The starting design was a 71-residue minibinder set against a largely helical site on a bacterial cytosolic protein.

Target sequence: MMFNQINNKNELEESYESEKKRIENELQNLNELRHRTRKENERSYDVFQYLKHEMNYSEDAQRKMTRNIEAYEQEINEIIRKQEWKLEEYKEDLKKSYEKQLDKLSD

Starting design: DLLKELRKPRLQKIADFLIENFTDKDPDVVLKLFVRAAEILFEDDDDFDDDKDEVAEVAAAMEAAIKRRRR

Structure prediction before any mutation:
């Protein structure tokens, strides 16, 4: 579908390679977001240690703080995983569309 | 930026934690703890003023909530 209007093999190849590069850049951006999320989680534990040193609070409050820190990272990582799945699915659809059009032009 | 969009909810969770667990402390002490926690959280952030505006907004809501709970 994406490539069904391209009737030149050189243009088809260039378009396919360009779109593959865009997908890989987006996947790399998601990996960078995962790294930044991990760094922010480390800063959250620094906040937790600061508060622990400044105030004495219950074991239950400590578990709630830890749970909040982990929930933040889990939520973001789930969003990242869903976007990665969508990009991989699109990458497969792109490959199928390219192969279909390439076969058409080879006949 | 997803992380920037989630900073206010994250600040709100820290504020809620402080309100819930430090109910017997002077509101000024609790607010100073919140501001210092926010400074730690944003330590590596290169943004100039956007984070400060969000911190101030959450701190104001936090102060109101503390006063309401302690009546």
């Amino acid at each position: 579908m994406m490539f069904n209007q391209i009737n030149n093999k050189n243009e088809l190849e260039e378009s396919y390679e360009s779109e593959k590069k865009r997908i890989e850049n987006e996947l790399q951006n998601l990996n960078e977001l995962r790294h930044r999320t991990r760094k922010e989680n480390e800063r959250s534990y620094d906040v937790f240690q600061y508060l622990k040193h400044e105030m004495n609070y219950s074991e239950d409050a400590q578990r709630k703080m830890t749970r909040n820190i982990e929930a933040y990272e889990q939520e973001i990582n789930e969003i990242i995983r869903k976007q990665e799945w969508k990009l991989e699915e699109y990458k497969e659809d792109l490959k199928k569309s390219y192969e279909k059009q390439l076969d058409k032009l080879s006949d | 930026d997803l992380l920037k969009e989630l900073r206010k909810p994250r600040l709100q969770k820290i504020a809620d934690f402080l309100i819930e667990n430090f109910t017997d402390k002077d509101p000024d002490v609790v607010l100073k703890l919140f501001v210092r926690a926010a400074e730690i959280l944003f330590e590596d952030d290169d943004d100039f003023d956007d984070d400060k505006d969000e911190v101030a907004e959450v701190a104001a809501a936090m102060e109101a909530a503390i006063k309401r709970r302690r009546r």

The binder's first helix ran from the target's Leu33 and Ile76, past Glu40 and Tyr72, to Leu51 and Tyr57. Its second helix lay against the target's Val47 and Tyr50. All structures, and all gains, losses and ties, were computational estimates rather than measurements. Each mutant was compared with the reference, the best design up to that point.

## Mutant 1

Binder proline 9, which had no steady target contact, was changed to glycine. Predicted engagement of the target intensified greatly, and this became the reference. Gly9 only grazed the target's Tyr72, but the binder's Leu6 backbone gained a hydrogen bond to that tyrosine. Proline distorts helices, so its removal may have let the first helix settle differently.

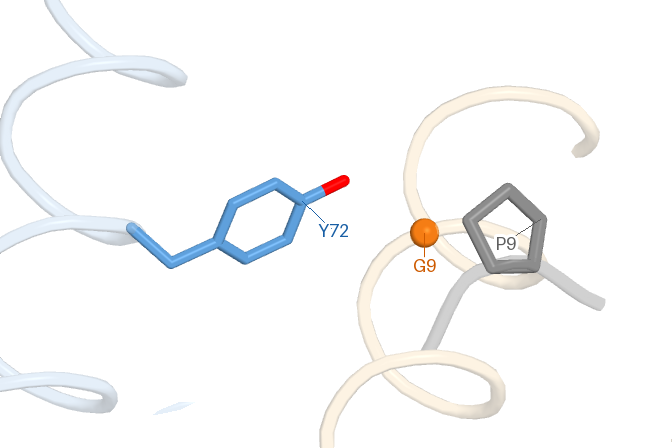
Proline 9 to glycine near the target's Tyr72, with the old side chain gray, the new one orange and target residues blue. Only one of the repeated predictions is pictured each time, with dashes for its possible hydrogen bonds; some don't hold up in repeat predictions, and the text doesn't count them.

## Mutant 2

The mutations were glutamate 5 to arginine, arginine 10 to phenylalanine, phenylalanine 17 to aspartate and arginine 36 to glutamate. The binder's Arg10 had bonded to the target's Thr37, Asn41, Ser44 and Glu73, and Phe17 had packed against Leu51, Tyr57, Ala61 and Met65. Judged against the reference, the set diminished predicted binding. Phe10 made no polar bonds, and Asp17 kept only Tyr57. Losing a polar network and a hydrophobic anchor could each have been costly.

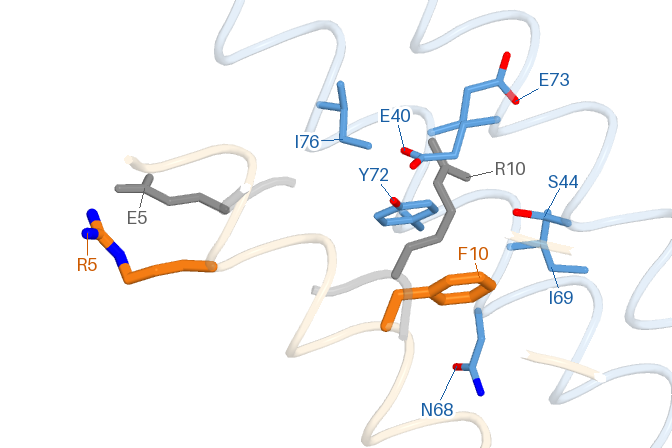
Arginine 10 to phenylalanine and glutamate 5 to arginine, with the target's Glu40, Ser44, Tyr72 and Glu73.

## Mutant 3

Leucine 3, against the target's Leu33 and Arg36, was changed to glutamate, and leucine 6, against Leu33 and Ile76, to isoleucine. Modelled complex formation showed a gain, and the pair entered the reference. Glu3 formed a salt bridge with the target's Arg36, despite lying near the like-charged Glu40, while Ile6 packed against Thr37 and Ile76. Charge pairing, fit or both may have helped.

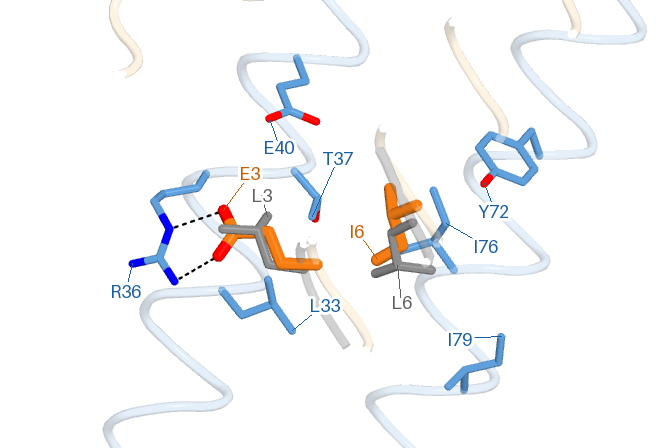
Leucine 3 to glutamate and leucine 6 to isoleucine, with the target's Leu33, Arg36, Thr37 and Ile76.

## Mutant 4

Threonine 23, clear of the target, was changed to glycine, and leucine 41 to alanine. Leu41 had rested on the target's Arg43 and Ser44, with a backbone hydrogen bond to Arg43. Predicted binding went down. Ala41 barely reached the target and lacked that bond, suggesting it was too small.

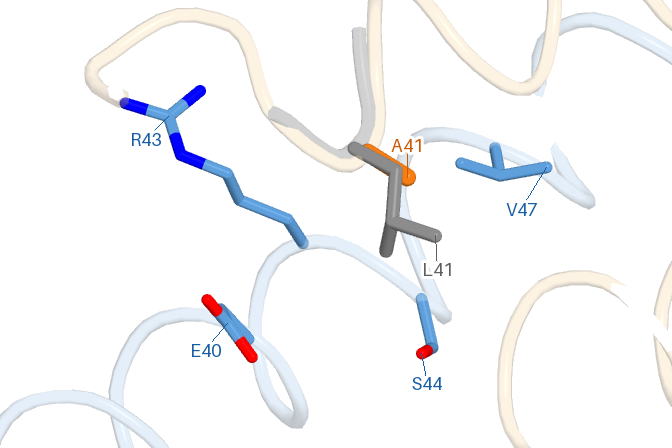
Leucine 41 to alanine, with the target's Glu40, Arg43, Ser44 and Val47.

## Mutant 5

This mutant combined isoleucine 6 to valine, asparagine 21 to phenylalanine, leucine 33 to arginine and leucine 41 to histidine. The binder's Leu33 had packed against the target's Tyr50, Leu51 and Glu54, while Asn21 had grazed Met55 and Ala61. The result was computed to be a far looser binder. Arg33 paired with the target's Glu54 but left Leu51, and His41 traded the Arg43 hydrogen bond for bonds to Glu40 and Ser44. New polar bonds apparently did not offset disturbed packing.

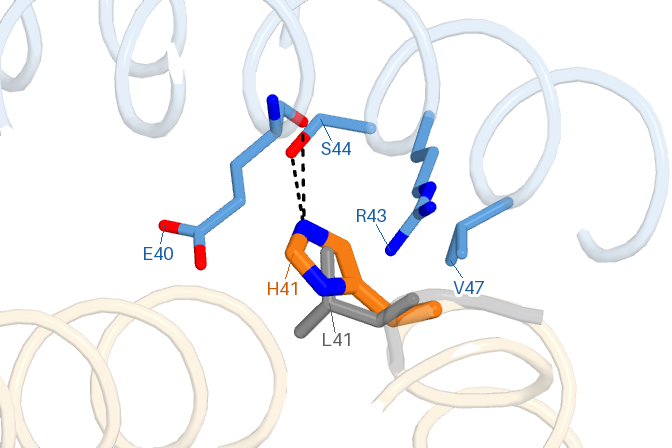
Leucine 41 to histidine, with the target's Glu40, Arg43, Ser44 and Val47.

## Mutant 6

Alanine 37, just touching the target's Val47, was changed to serine. The binder was expected to bind about as before, and the reference stood. Ser37 packed against Val47, but its hydroxyl gained no hydrogen bond to the target.

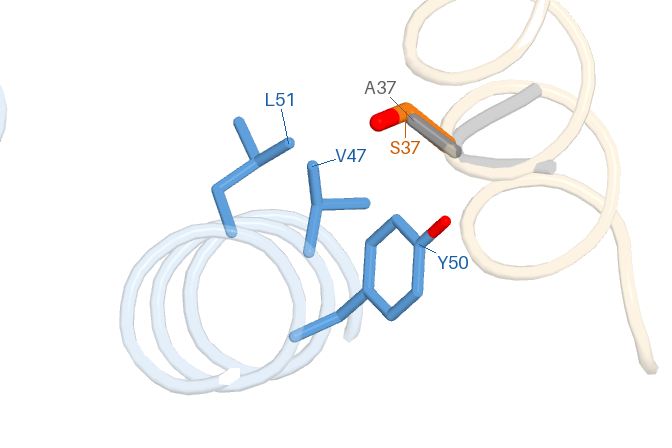
Alanine 37 to serine, with the target's Val47, Tyr50 and Leu51.

## Mutant 7

The mutations were leucine 2 to tyrosine, lysine 13 to methionine, phenylalanine 17 to tryptophan and isoleucine 40 to tryptophan. The old residues had touched, respectively, the target's Leu33 and Ile79, Tyr72, the Leu51 patch, and Asp46, Val47 and Tyr50. Predicted engagement waned sharply. Tyr2 reached the target's Gln83 and Trp17 bonded to the Ala61 backbone, but the binder's Ile14 and Leu18 lost their packing. The larger rings may have propped the surfaces apart.

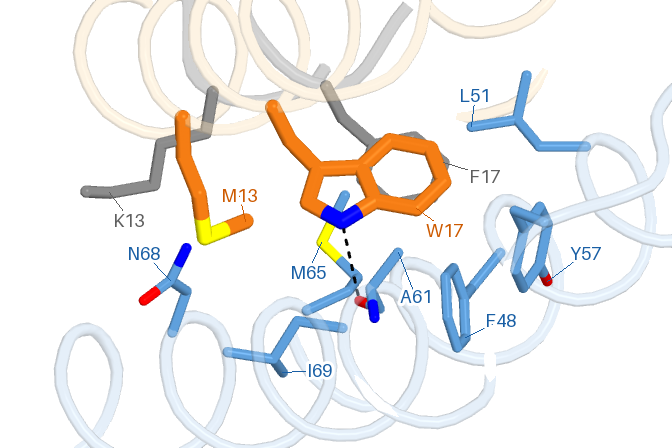
Phenylalanine 17 to tryptophan and lysine 13 to methionine, with the target's Leu51, Tyr57, Met65 and Asn68.

## Mutant 8

Glutamate 5 was changed to arginine, leucine 18 to glutamine, leucine 33 to phenylalanine and glutamate 43 to aspartate. Both leucines had touched the target's Leu51, while the glutamates had skimmed Tyr72 and Arg43. Relative to the reference, modelled binding diminished. Asp43 formed a salt bridge with the target's Arg43, but neither Phe33 nor Phe17 touched Leu51, and polar Gln18 now lay against it. Poorer hydrophobic cover was a plausible cause.

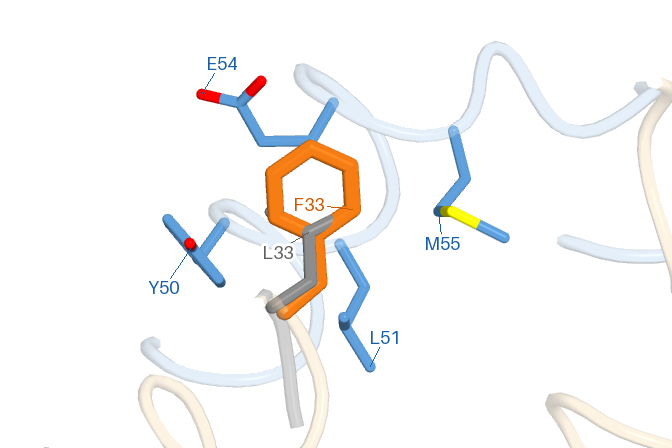
Leucine 33 to phenylalanine, with the target's Tyr50, Leu51, Glu54 and Met55.

## Mutant 9

The mutations were arginine 7 to serine, leucine 31 to valine, leucine 33 to isoleucine and alanine 37 to serine. Arg7 had brushed the target's Glu40 and Leu31 had lacked steady contact, while positions 33 and 37 had faced Tyr50 and Val47. Computed complex formation registered a gain, making this the reference. Ser7 hydrogen-bonded to the target's Glu40, Ile33 kept only Tyr50, and the binder's Leu41 added packing against Glu40. Since Ser37 alone had been neutral, the benefit probably involved the other mutations.

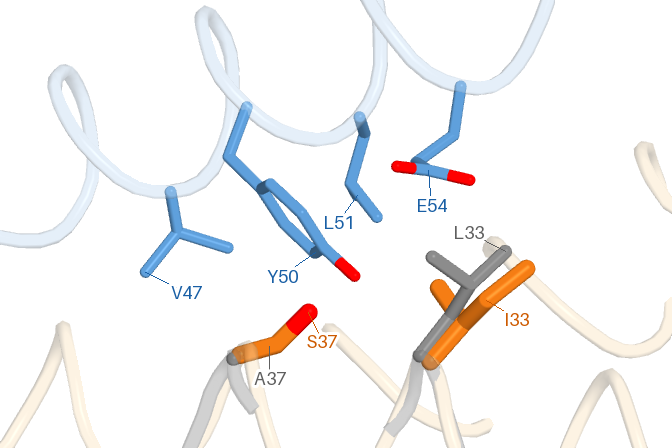
Leucine 33 to isoleucine and alanine 37 to serine, with the target's Val47, Tyr50 and Leu51.

## Mutant 10

Glycine 9 was changed to serine, lysine 25 to arginine, leucine 41 to isoleucine and glutamate 43 to glutamine. The first two had grazed the target's Tyr72 and Met55, respectively, and the last two had bonded to its Arg43. Predicted binding fell steeply. Ser9 and Arg25 gained hydrogen bonds, but both bonds to Arg43 vanished, as did the one from binder Ser7 to target Glu40. These losses likely outweighed the additions.

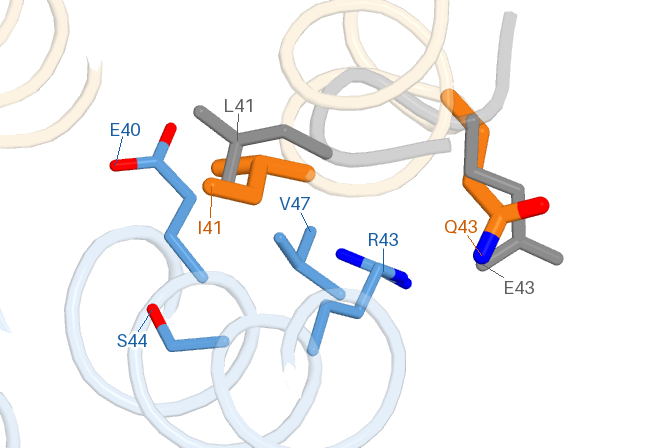
Leucine 41 to isoleucine and glutamate 43 to glutamine, with the target's Glu40, Arg43 and Ser44.

## Mutant 11

Leucine 41, against the target's Glu40, Arg43 and Ser44, was changed to alanine, and glutamate 54, away from the interface, to leucine. The mutant was modelled as a looser binder than the reference. Ala41 again made little contact, and the binder's Ser7 and Arg10 lost bonds to the target's Glu40 and Thr37. Leu41 may have helped to seat the neighboring helix.

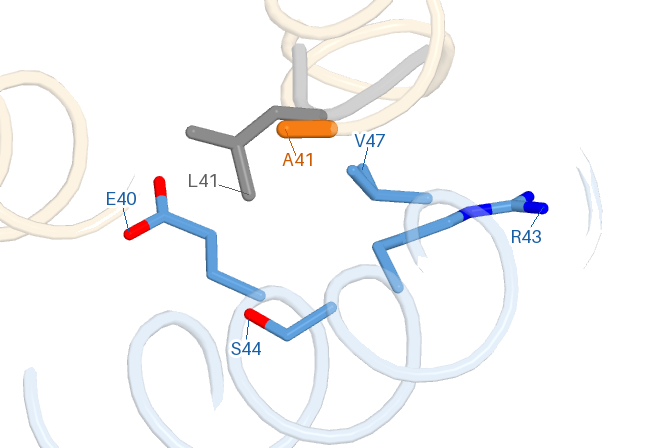
Leucine 41 to alanine, beside the target's Glu40, Arg43 and Val47.

## Mutant 12

Leucine 41 to alanine was combined with glutamate 43 to alanine, replacing two residues bonded to the target's Arg43. This binder was expected to bind worse. Both alanines barely met the target, and the binder's Arg10 lost bonds to the target's Asn41 and Glu73. Methyl groups presumably could replace neither the packing nor the charge.

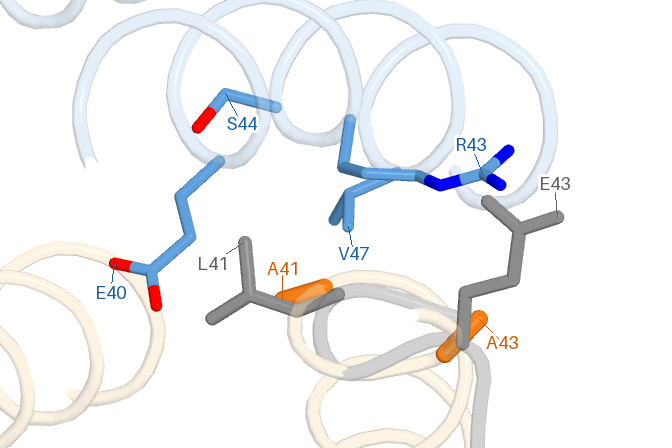
Leucine 41 and glutamate 43 to alanine, with the target's Glu40, Arg43 and Ser44.

## Mutant 13

Isoleucine 6, packed against the target's Thr37 and Ile76, was changed to methionine. Computed engagement waned. Met6 kept Ile76 and reached the target's Leu33 and Ile80, but left Thr37. A long, flexible chain probably fitted less snugly than a compact, branched one.

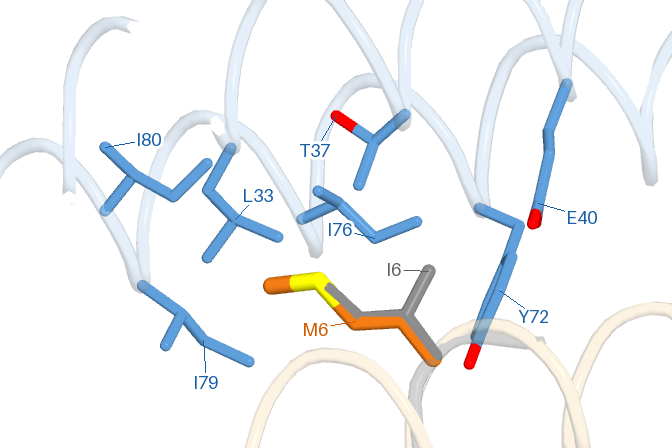
Isoleucine 6 to methionine, with the target's Leu33, Thr37, Ile76 and Ile80.

## Mutant 14

Proline 27, without steady target contact, was changed to isoleucine, and arginine 36, against the target's Tyr50, to glutamate. The pair conferred essentially no change in predicted binding and was not kept. Glu36 still lay against Tyr50, suggesting that this contact depended little on charge.

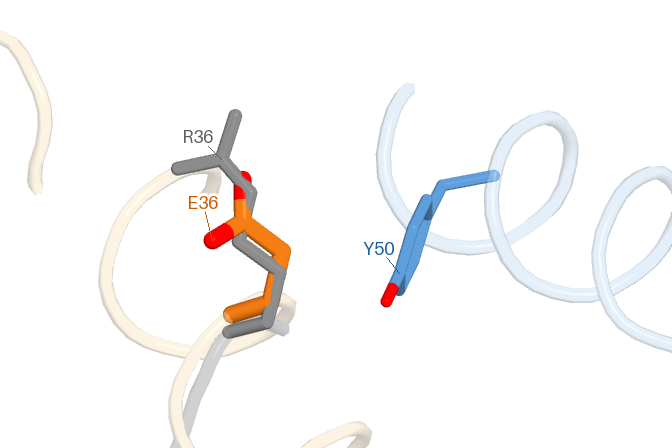
Arginine 36 to glutamate, with the target's Tyr50.

## Mutant 15

Lysine 13, against the target's Tyr72, was changed to threonine, and arginine 71, clear of the target, to glutamine. Modelled complex formation showed little difference, and the reference stood. Thr13 merely brushed the target's Asn68, so the lysine's packing had seemingly been dispensable.

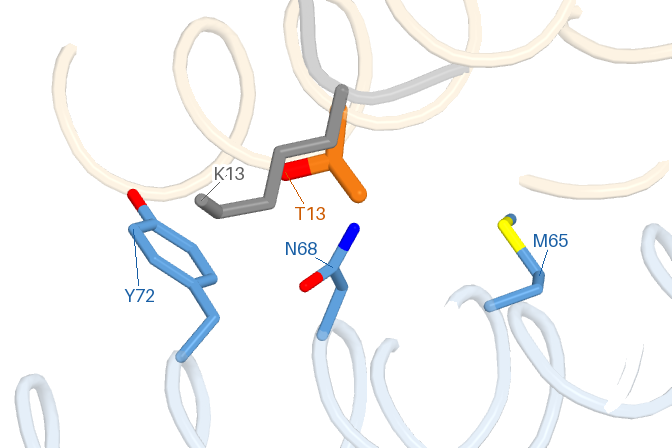
Lysine 13 to threonine, with the target's Met65, Asn68 and Tyr72.

## Mutant 16

Isoleucine 6, against the target's Thr37 and Ile76, was shortened to valine. Predicted binding went down. Val6 kept the same partners, so the contacts did not explain the loss, though a chain one carbon smaller may have filled the space less well.

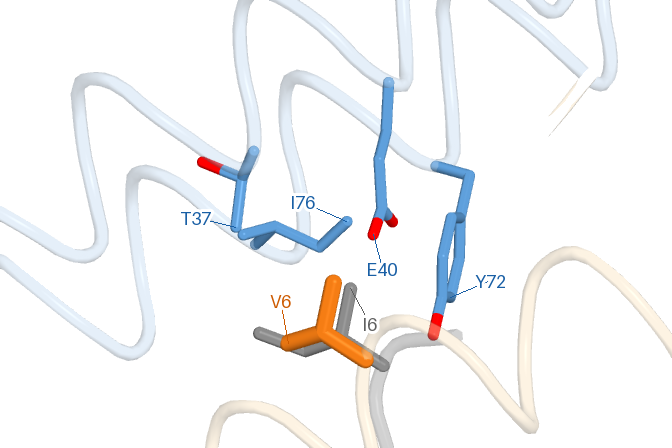
Isoleucine 6 to valine, with the target's Thr37, Tyr72 and Ile76.

## Mutant 17

Glutamate 5, grazing the target's Tyr72, was changed to alanine, and isoleucine 6, against Thr37 and Ile76, to methionine. The result was computed to bind more loosely than the reference. Ala5 remained marginal, and Met6 again traded the target's Thr37 for Leu33 and Ile80. Methionine was the likely cause, having lowered predicted binding alone.

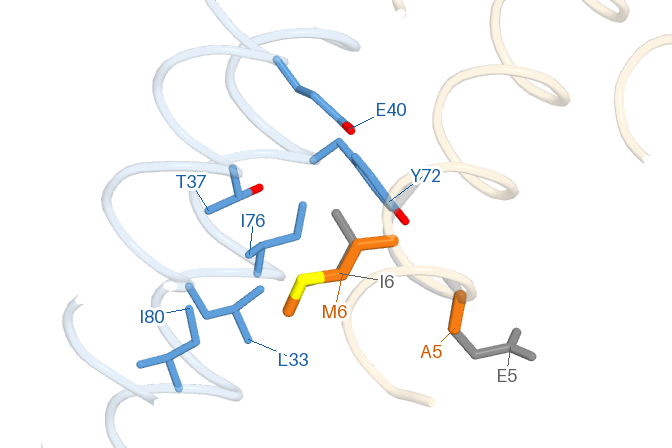
Isoleucine 6 to methionine and glutamate 5 to alanine, with the target's Leu33, Thr37, Tyr72 and Ile76.

## The overall best design

Mutant 9 was the best design, with a confidently modelled interface and far better predicted binding than the start. It carried Glu3, Ile6, Ser7, Gly9, Val31, Ile33 and Ser37.

Final design: DLEKEISKGRLQKIADFLIENFTDKDPDVVVKIFVRSAEILFEDDDDFDDDKDEVAEVAAAMEAAIKRRRR

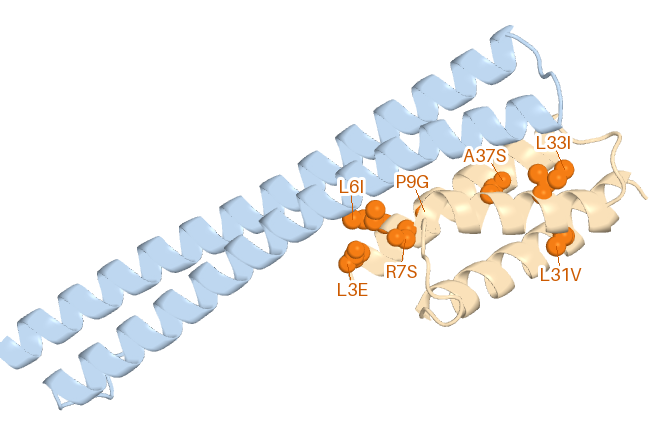
The final complex, with the target pale blue, the binder pale orange and the side chains that differ from the start as orange spheres.

On the binder's first helix, the predictions favored glycine over proline at position 9, and isoleucine over valine or methionine at 6, against the target's Thr37 and Ile76. Evidence elsewhere came mostly from combined mutations. It favored an acid at 3 facing the target's Arg36, serine at 7 bonding to Glu40, and arginine at 10 bridging Glu40 and Glu73. Phenylalanine at 17 and leucine at 18 suited the target's hydrophobic Leu51 patch.

Along the second helix and the loop beyond, the predictions favored aliphatic side chains at 33 and 40 against the target's Tyr50, with leucine at 41 and glutamate at 43 holding its Arg43. Binder positions 13, 36 and 37 appeared tolerant. The changes to avoid were replacing Leu41, adding bulky rings to already packed sites, and giving up hydrophobic packing for new polar bonds.